Antibody Fv variants against an HNH endonuclease

The binder covered a surface of the HNH endonuclease made up of short, cysteine-rich strands, the loops around them and several flanking helices. All structures and outcomes came from a structure prediction model rather than from measurement, and real binding may differ.

Target sequence: MAEFEFLPTPKPNHKRFKPTQKQHTSISNKVDKEAYRRASEAGYVCCERCGCSRPKHWFERCHMINASQYGTGKAPWNIVILCGPKTATGTCHNWADETAEGRAWKVDKQAELFIYYTVGEGQEHWK

Starting Fv: VH: QVQLVQSGAEVKKPGASVKVSCKASGYTFTSRYMHWVRQAPGQGLEWMGYIDFKLGTQKYNEKFKGKATMTSDTSASTAYMELSSLRSDDTAVYYCARIGLDGSGLGYWGQGTTVTVSS VL: DIVMTQSPSTLSASVGDRVTITCKASQSVFNMFAWYQQKPGKAPKLLISDATSLQSGVPSRFSGSGSGTEFTLTISSLQPDDFATYFCQQSYNTPYTFGQGTKLEIK

Here is the predicted structure of the unmutated complex.
């Protein structure tokens, strides 16, 4: 009950205390499930850029704002499912991270996903 | 078995508009983009753009902005391409197409819709 | 726009010949590249995706090679069914441009 005596304490604990880059950028279980739900049809995952459909292990989760730039892992509009691996040229994950057009696509896609979850059909799947 | 079935041929006068349909079956319609490709008589293929049915957004080839409008009716599993202010050089076969199962190539195609613009 | 240039524009060949068609991209498209076959009055048919991946139901006499800026479609022993127009396409950056086509004719 010392916490209630410090009434700003639960919030000051969060205010006095920034999450680490890893804590902020790591993809939560809730976001992981939602991103894969959004990207999956009939038991197969579909790449959210090219649409190719494969077993799940072909795919990777891609931050729209990269983890190295403190992009959140706690919002489904910051995470997209792409064919991988990121390290191989010719995959959509490599393209999205390593090309100017891919980085621009990520900005546009993030905005589209934000609308999907705040005004569109995604409202029923998040919150 | 994925099928894309397009509407029938159209003959139009200059200045009119036309709306081509593409009805999809054999897969979850919103799980894939739909691409549109045109082919003028005796000519090559031109990519016009795609529509993302899940997000309701489009990417157009700049050449066709203002000419083409891609829409859909997801409850009917049908994509549409509308062409406005038709001119004779809009005469072509218009295809809808979807990515195939392996890789990023367009593996499924509609049969094509011929649009003829003549006075 | 990435320009895709095919050569030759027309190719005459006989049944049994080995045939090659080349496609050059104006910048690297890595392996985001496909080959199509089209017969008169028909929609294009995807032959090769990702530069080298043969599509299901396409005869093994078709093969694709190359990466980056130069790609080749090879038909190892030409059959009567192979006389058609062939198109390349890149899917690396929009617009996803096609080559101008190569018409393969009976000699």
């Amino acid at each position: 009950m010392a916490e209630f005596e410090f009434l700003p304490t639960p919030k000051p604990n969060h205010k006095r205390f920034k999450p680490t880059q890893k804590q902020h950028t790591s993809i939560s279980n809730k976001v992981d499930k939602e991103a894969y739900r959004r990207a999956s049809e009939a038991g197969y995952v579909c790449c959210e850029r090219c649409g190719c459909s494969r077993p799940k292990h072909w795919f990777e989760r891609c931050h729209m704002i990269n983890a190295s730039q403190y992009g959140t892992g706690k919002a489904p509009w910051n995470i997209v499912i792409l064919c991988g691996p990121k390290t191989a040229t010719g995959t959509c994950h490599n393209w999205a991270d390593e090309t100017a057009e891919g980085r621009a696509w990520k900005v546009d896609k993030q905005a589209e996903l934000f609308i999907y979850y705040t005004v569109g059909e995604g409202q029923e799947h998040w919150k | 078995q994925v099928q894309l079935v397009q509407s029938g041929a159209e003959v139009k006068k200059p200045g009119a508009s036309v709306k081509v349909s593409c009805k999809a079956s054999g897969y979850t319609f919103t799980s894939r983009y739909m691409h549109w490709v045109r082919q003028a008589p005796g000519q090559g293929l031109e990519w016009m753009g795609y529509i993302d049915f899940k997000l309701g957004t489009q990417k157009y080839n700049e050449k066709f902005k203002g000419k083409a409008t891609m829409t859909s009716d997801t409850s009917a599993s049908t994509a549409y391409m509308e062409l406005s202010s038709l001119r004779s050089d809009d005469t072509a076969v218009y295809y809808c197409a979807r990515i195939g199962l392996d890789g990023s190539g367009l593996g499924y195609w509609g049969q094509g819709t011929t649009v003829t613009v003549s006075s | 726009d990435i320009v895709m240039t095919q050569s030759p524009s027309t190719l005459s060949a006989s049944v049994g010949d080995r045939v090659t068609i080349t496609c050059k991209a104006s910048q690297s498209v890595f392996n985001m590249f496909a080959w199509y076959q089209q017969k008169p009055g028909k929609a294009p048919k995807l032959l090769i995706s990702d530069a080298t991946s043969l599509q299901s139901g396409v005869p093994s006499r078709f093969s694709g090679s190359g990466s980056g800026t130069e790609f080749t479609l090879t038909i190892s022993s030409l059959q009567p069914d192979d006389f058609a127009t062939y198109f390349c396409q890149q899917s690396y950056n929009t617009p996803y441009t096609f080559g101008q086509g190569t018409k393969l004719e009976i000699k």

Residues were numbered sequentially along each chain. The prefixes H: and L: mark the binder's heavy and light chains, and target residues carry no prefix. Each variant was made from, and ranked against, the best design so far, termed the incumbent.

The first mutation, H:Ile99Val, shortened a CDR-H3 side chain that lay against Gly51 and Cys52. The calculation favored it, and it became the incumbent. Valine only grazed the strand, but H:Leu101 and H:Gly103 gained backbone hydrogen bonds to Ser53, and H:Tyr33 settled against Gly51. The smaller side chain probably let the loop approach more closely, outweighing lost hydrogen bonds to Lys109 and Glu112.

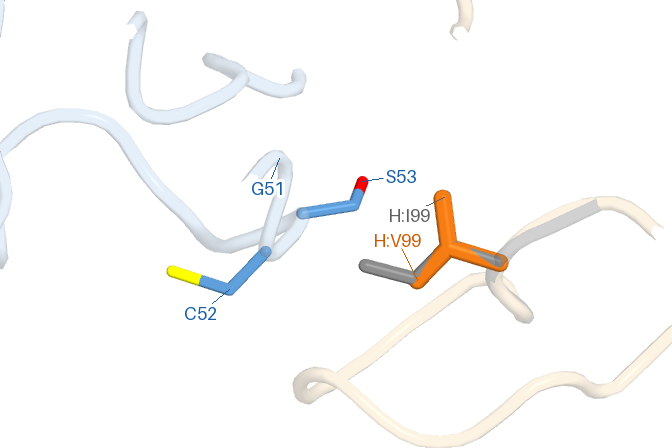
H:Ile99Val beside Gly51, Cys52 and Ser53, with the old binder laid onto the new pose (old side chain gray, new orange, target blue). Each close-up shows one of several predicted models, with close polar atoms joined by dashes; a bond that most other predictions lack is treated as absent in the text.

H:Thr57Arg/L:Tyr92Asp replaced a CDR-H2 threonine resting on Glu112 and a CDR-L3 tyrosine that touched Gly90 and bonded through its backbone to Arg49. The result was a large predicted loss. The model could not place the binder reliably, so neither the cause nor the responsible mutation could be identified.

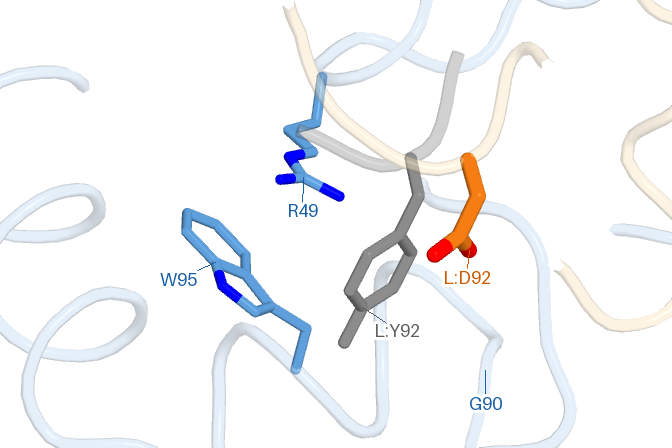
L:Tyr92Asp with Arg49, Gly90 and Trp95.

H:Tyr33Gln removed a CDR-H1 aromatic residue that covered Gly51 and hydrogen-bonded to the Glu48 backbone. The calculation strongly disfavored it. Glutamine scarcely reached Arg49, and the CDR-H3 bonds to Ser53 disappeared. A broad ring lying on the glycine probably helped to seat the neighboring loop as well.

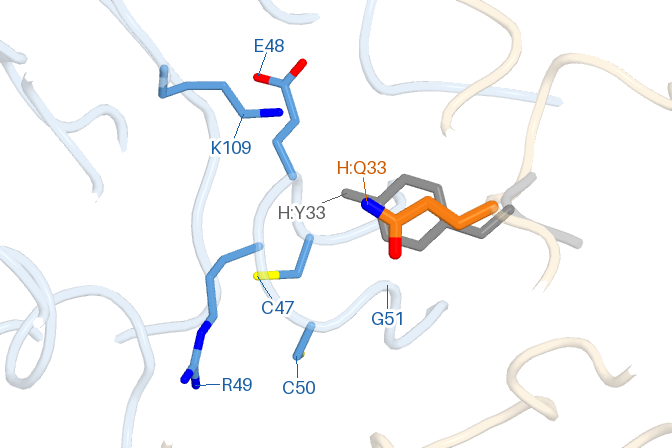
H:Tyr33Gln with the Cys47 to Gly51 segment and Lys109.

In CDR-H2, H:Tyr50Thr/H:Thr57Tyr altered a tyrosine that brushed Arg49 and the threonine against Glu112. This variant was disfavored. H:Tyr57 still met Glu112, but H:Thr50 made no lasting contact, and H:Leu101 lost its bond to Ser53. New hydrogen bonds from L:Asn93 to Trp95 and Glu101 apparently did not compensate.

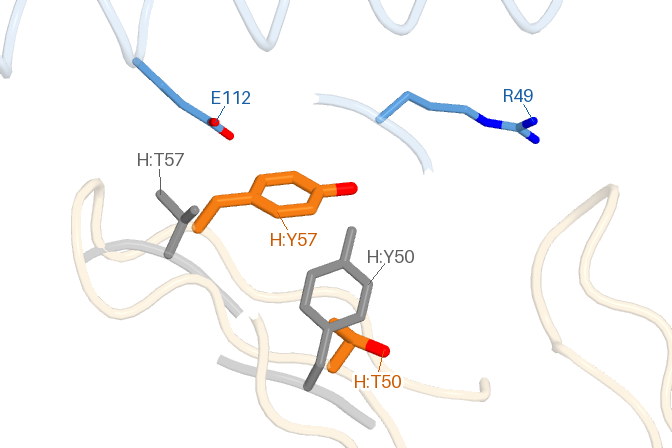
H:Tyr50Thr/H:Thr57Tyr with Arg49 and Glu112.

H:Arg32Gln/L:Met32Trp changed a CDR-H1 arginine that formed a salt bridge with Glu41 and touched Cys46, along with a CDR-L1 methionine against Cys50. A large predicted loss followed. Glutamine bonded to the Gly51 backbone and tryptophan spread over Gly90, Thr91, Cys92 and Trp95, but H:Tyr33 left Gly51 and CDR-H3 lost its bonds to Ser53. The pair seemed to shift the binder away from its close fit on the strand.

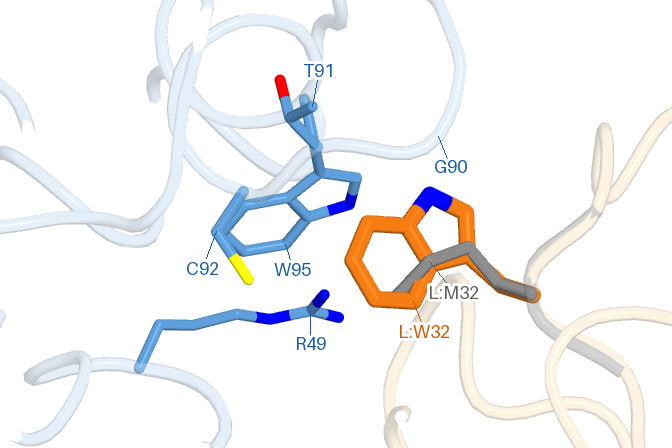
L:Met32Trp with Gly90, Thr91, Cys92 and Trp95, with the old binder laid onto the new pose.

H:Lys54Arg/H:Gly103Asp replaced a CDR-H2 lysine that bonded to the Arg38 backbone and leaned on Tyr116, and the CDR-H3 glycine paired with the Ser53 backbone. It gave a predicted gain, and both mutations were carried forward. The arginine, whose guanidinium group can donate several hydrogen bonds, reached the backbones of Arg37, Arg38 and Ser40 despite the nearby positive charge. Aspartate kept the Ser53 pairing and may have suited the charge of the target's Arg54. The two contributions could not be separated.

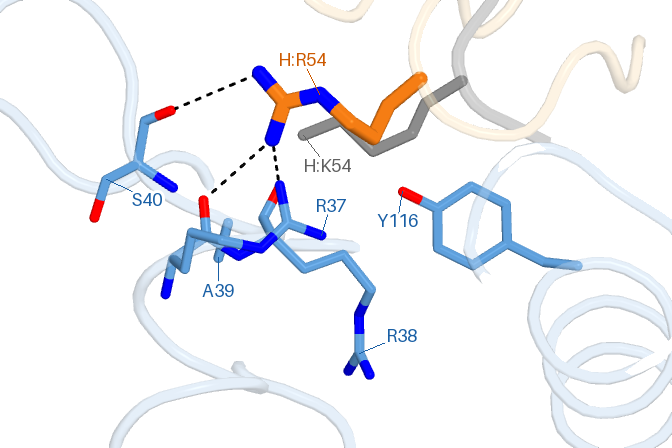
H:Lys54Arg with Arg37, Arg38, Ser40 and Tyr116.

Next came H:Arg32Asn/L:Tyr96Trp. The arginine now formed a salt bridge with Glu48 but lay close to the like-charged Arg38, while the CDR-L3 tyrosine skimmed Arg49 and Cys50. The calculation favored the pair, making this variant the incumbent. Asparagine fitted against Cys46 and Gly51 and bonded to the Gly51 backbone, whereas tryptophan only brushed Cys50. H:Tyr27 and H:Thr30 engaged Glu41, and H:Tyr33 added a bond to the Arg49 backbone. Less repulsion and a snugger CDR-H1 were plausible reasons, although neither mutation was tested alone.

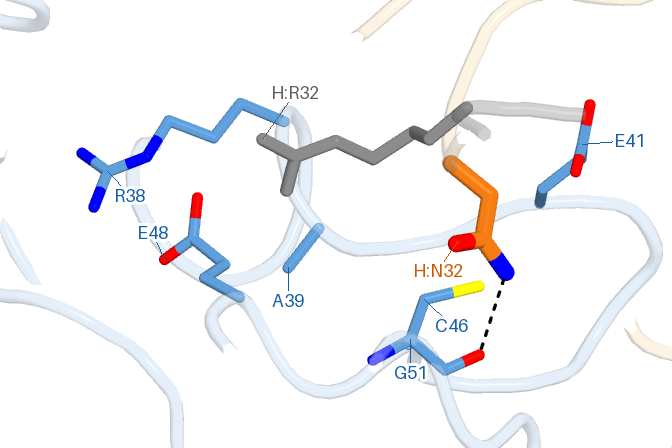
H:Arg32Asn with Arg38, Glu41, Cys46, Glu48 and Gly51.

H:Asp102Leu changed a CDR-H3 aspartate that rested on Tyr44 and made backbone hydrogen bonds to Ser53 and Arg54. The outcome was a predicted loss. Leucine touched Tyr44, Arg54 and Pro55, but kept only part of the backbone bonding, and H:Tyr33 drew away from Cys50 and Gly51. Added nonpolar contact was apparently a poor trade for those interactions and for a negative charge near Arg54.

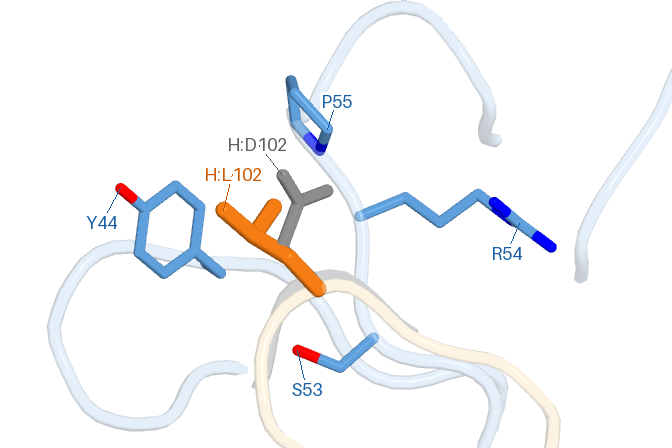
H:Asp102Leu with Tyr44, Ser53, Arg54 and Pro55.

H:Tyr27Val/H:Arg54Lys replaced a CDR-H1 tyrosine lying on Glu41 and Ala42, and the arginine that contacted Arg38, Glu48 and Tyr116. The calculation showed no clear preference, and the incumbent stayed. Valine lost steady contact with the target, while lysine kept the packing and the Glu48 salt bridge without bonding to the Arg38 backbone. This suggested that the H:Tyr27 ring was dispensable and that either basic residue could serve at H:54.

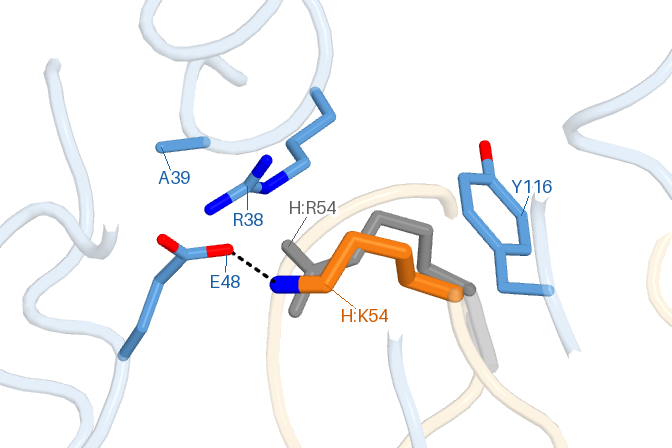
H:Arg54Lys with Arg38, Ala39, Glu48 and Tyr116.

H:Ser31Ala/L:Phe30Tyr involved a CDR-H1 serine whose backbone bonded to Glu41 and a CDR-L1 phenylalanine on Thr89 and Gly90. The prediction was essentially unchanged, and neither mutation was kept. Both new residues reproduced the old contacts, presumably because these did not depend on a side-chain hydroxyl.

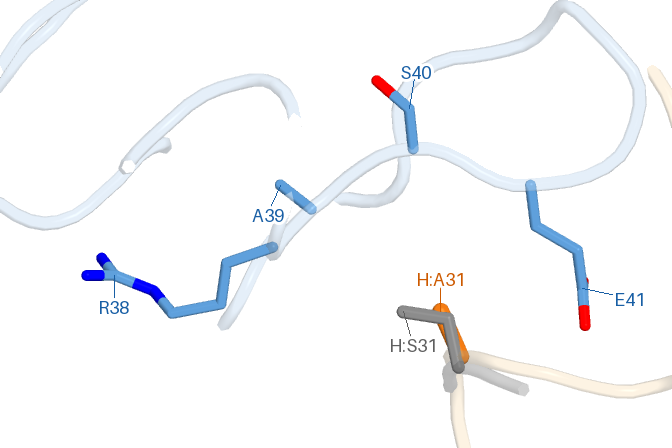
H:Ser31Ala with Arg38, Ala39, Ser40 and Glu41.

H:Tyr27Thr/H:Tyr50Phe replaced the tyrosine on Glu41 and Ala42 and the one at the edge of Arg49. The calculation disfavored this combination. Threonine made only glancing contact with Glu41, as did phenylalanine with Arg49. Since valine had been tolerated at H:27, and both variants lacking H:Tyr50 had fared worse, that tyrosine's hydroxyl may have mattered, though the contacts did not show why.

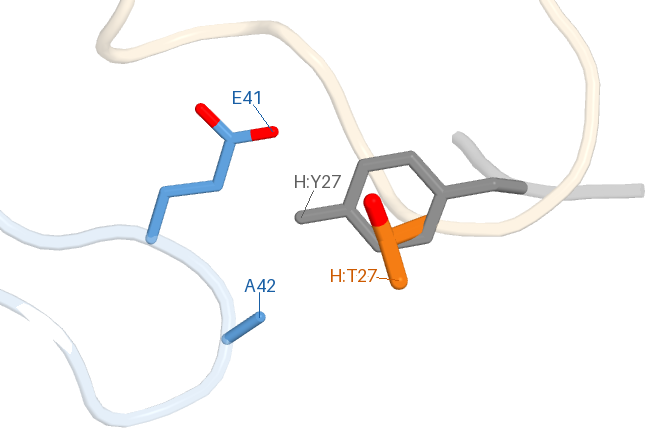
H:Tyr27Thr with Glu41 and Ala42.

H:Arg54Trp/H:Asp103Trp exchanged the arginine held among Arg38, Glu48 and Tyr116 and the aspartate paired with Ser53. It was strongly disfavored, and no dependable binding arrangement emerged. Added bulk or lost charge at either site could have been responsible.

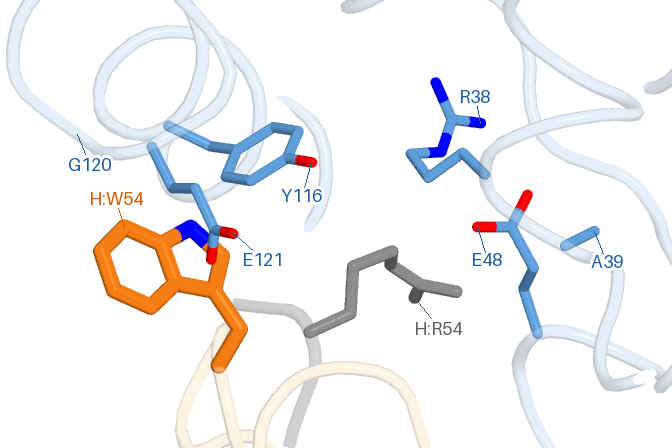
H:Arg54Trp with Arg38, Glu48, Tyr116 and Glu121.

H:Asp103Lys reversed the charge of the same aspartate, whose backbone bonded to that of Ser53. The predicted loss was large. Lysine gave up that bond and only grazed Cys52 and Arg54, while H:Asn32 lost its hold on Cys46 and Gly51. Repulsion from the target's Arg54 probably displaced the loop, and added light-chain contacts did not make up for it.

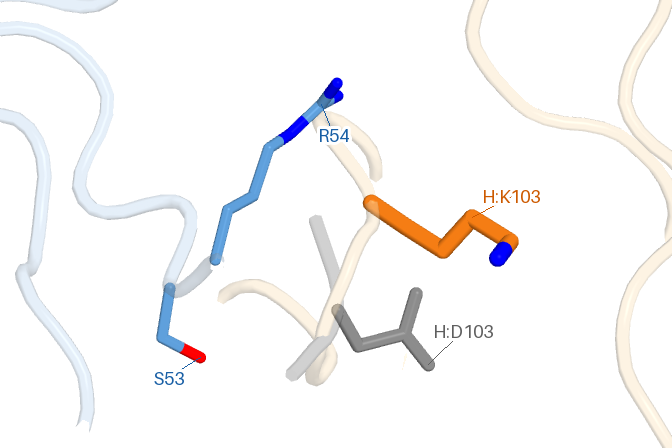
H:Asp103Lys with Ser53 and Arg54.

H:Ser31Ala/H:Tyr33Trp changed the serine bonded to Glu41 and the tyrosine that covered Arg49 to Gly51 and bonded to the Glu48 and Arg49 backbones. The variant was about neutral in the calculation, leaving the incumbent in place. Alanine nestled against Ala39, Ser40 and Cys46. Tryptophan covered Glu48 to Gly51 without the tyrosine's hydrogen bonds, and H:Asn32 lost contact with Gly51. Set beside the glutamine result, this suggested that H:33 chiefly needed an aromatic face, although the alanine may have offset some loss.

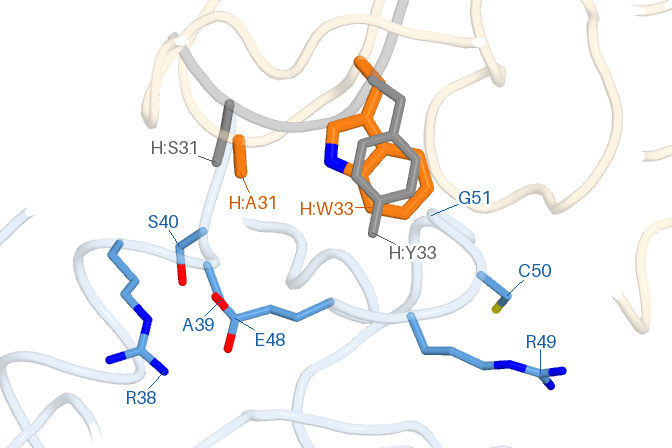
H:Ser31Ala/H:Tyr33Trp with Arg38 to Ser40 and Glu48 to Gly51.

The best design overall carried H:Arg32Asn/H:Lys54Arg/H:Ile99Val/H:Gly103Asp/L:Tyr96Trp. It showed a large predicted gain over the start, and its interface was modelled with confidence.

Final Fv: VH: QVQLVQSGAEVKKPGASVKVSCKASGYTFTSNYMHWVRQAPGQGLEWMGYIDFRLGTQKYNEKFKGKATMTSDTSASTAYMELSSLRSDDTAVYYCARVGLDDSGLGYWGQGTTVTVSS VL: DIVMTQSPSTLSASVGDRVTITCKASQSVFNMFAWYQQKPGKAPKLLISDATSLQSGVPSRFSGSGSGTEFTLTISSLQPDDFATYFCQQSYNTPWTFGQGTKLEIK

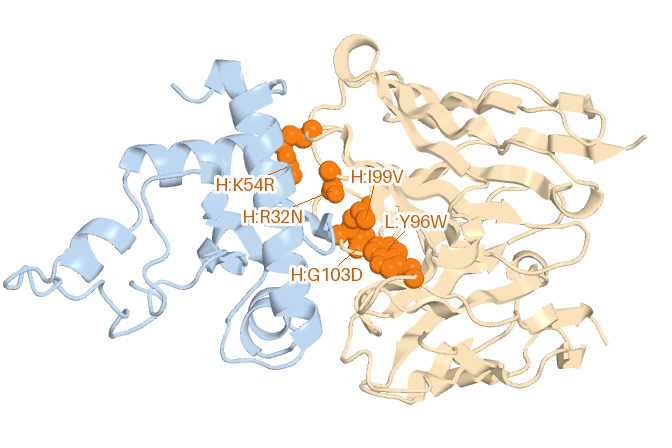
The final complex, with the target pale blue, the binder pale orange and side chains that differ from the start as orange spheres.

Taken together, the predictions favored a binder that lay close along the target from Cys46 to Arg54 and hydrogen-bonded to its exposed backbone. The preferred residues were an aromatic at H:33, a compact valine at H:99, and aspartates at H:102 and H:103, whose backbones paired with Ser53. Asparagine at H:32 also fitted this segment, though it was favored only in combination with L:Trp96. Around this core, arginine or lysine at H:54 engaged Glu48 and Tyr116, H:Leu55 supplied nonpolar contact with Leu113 and Tyr116, and H:Arg98 and L:Asp50 formed salt bridges with Glu41 and Arg54, respectively. The rings of L:Phe30 and L:Tyr92 covered the loop at Gly90.

The predictions tolerated some change at H:27, H:31 and L:30, but disfavored glutamine at H:33, leucine at H:102 and lysine at H:103. On the weaker evidence of paired mutations, they also argued against replacing H:Tyr50 or L:Tyr92, enlarging H:Thr57, or placing tryptophan at H:54, H:103 or L:32. Extra contact elsewhere was not favored when it cost CDR-H3 its backbone bonds to Ser53.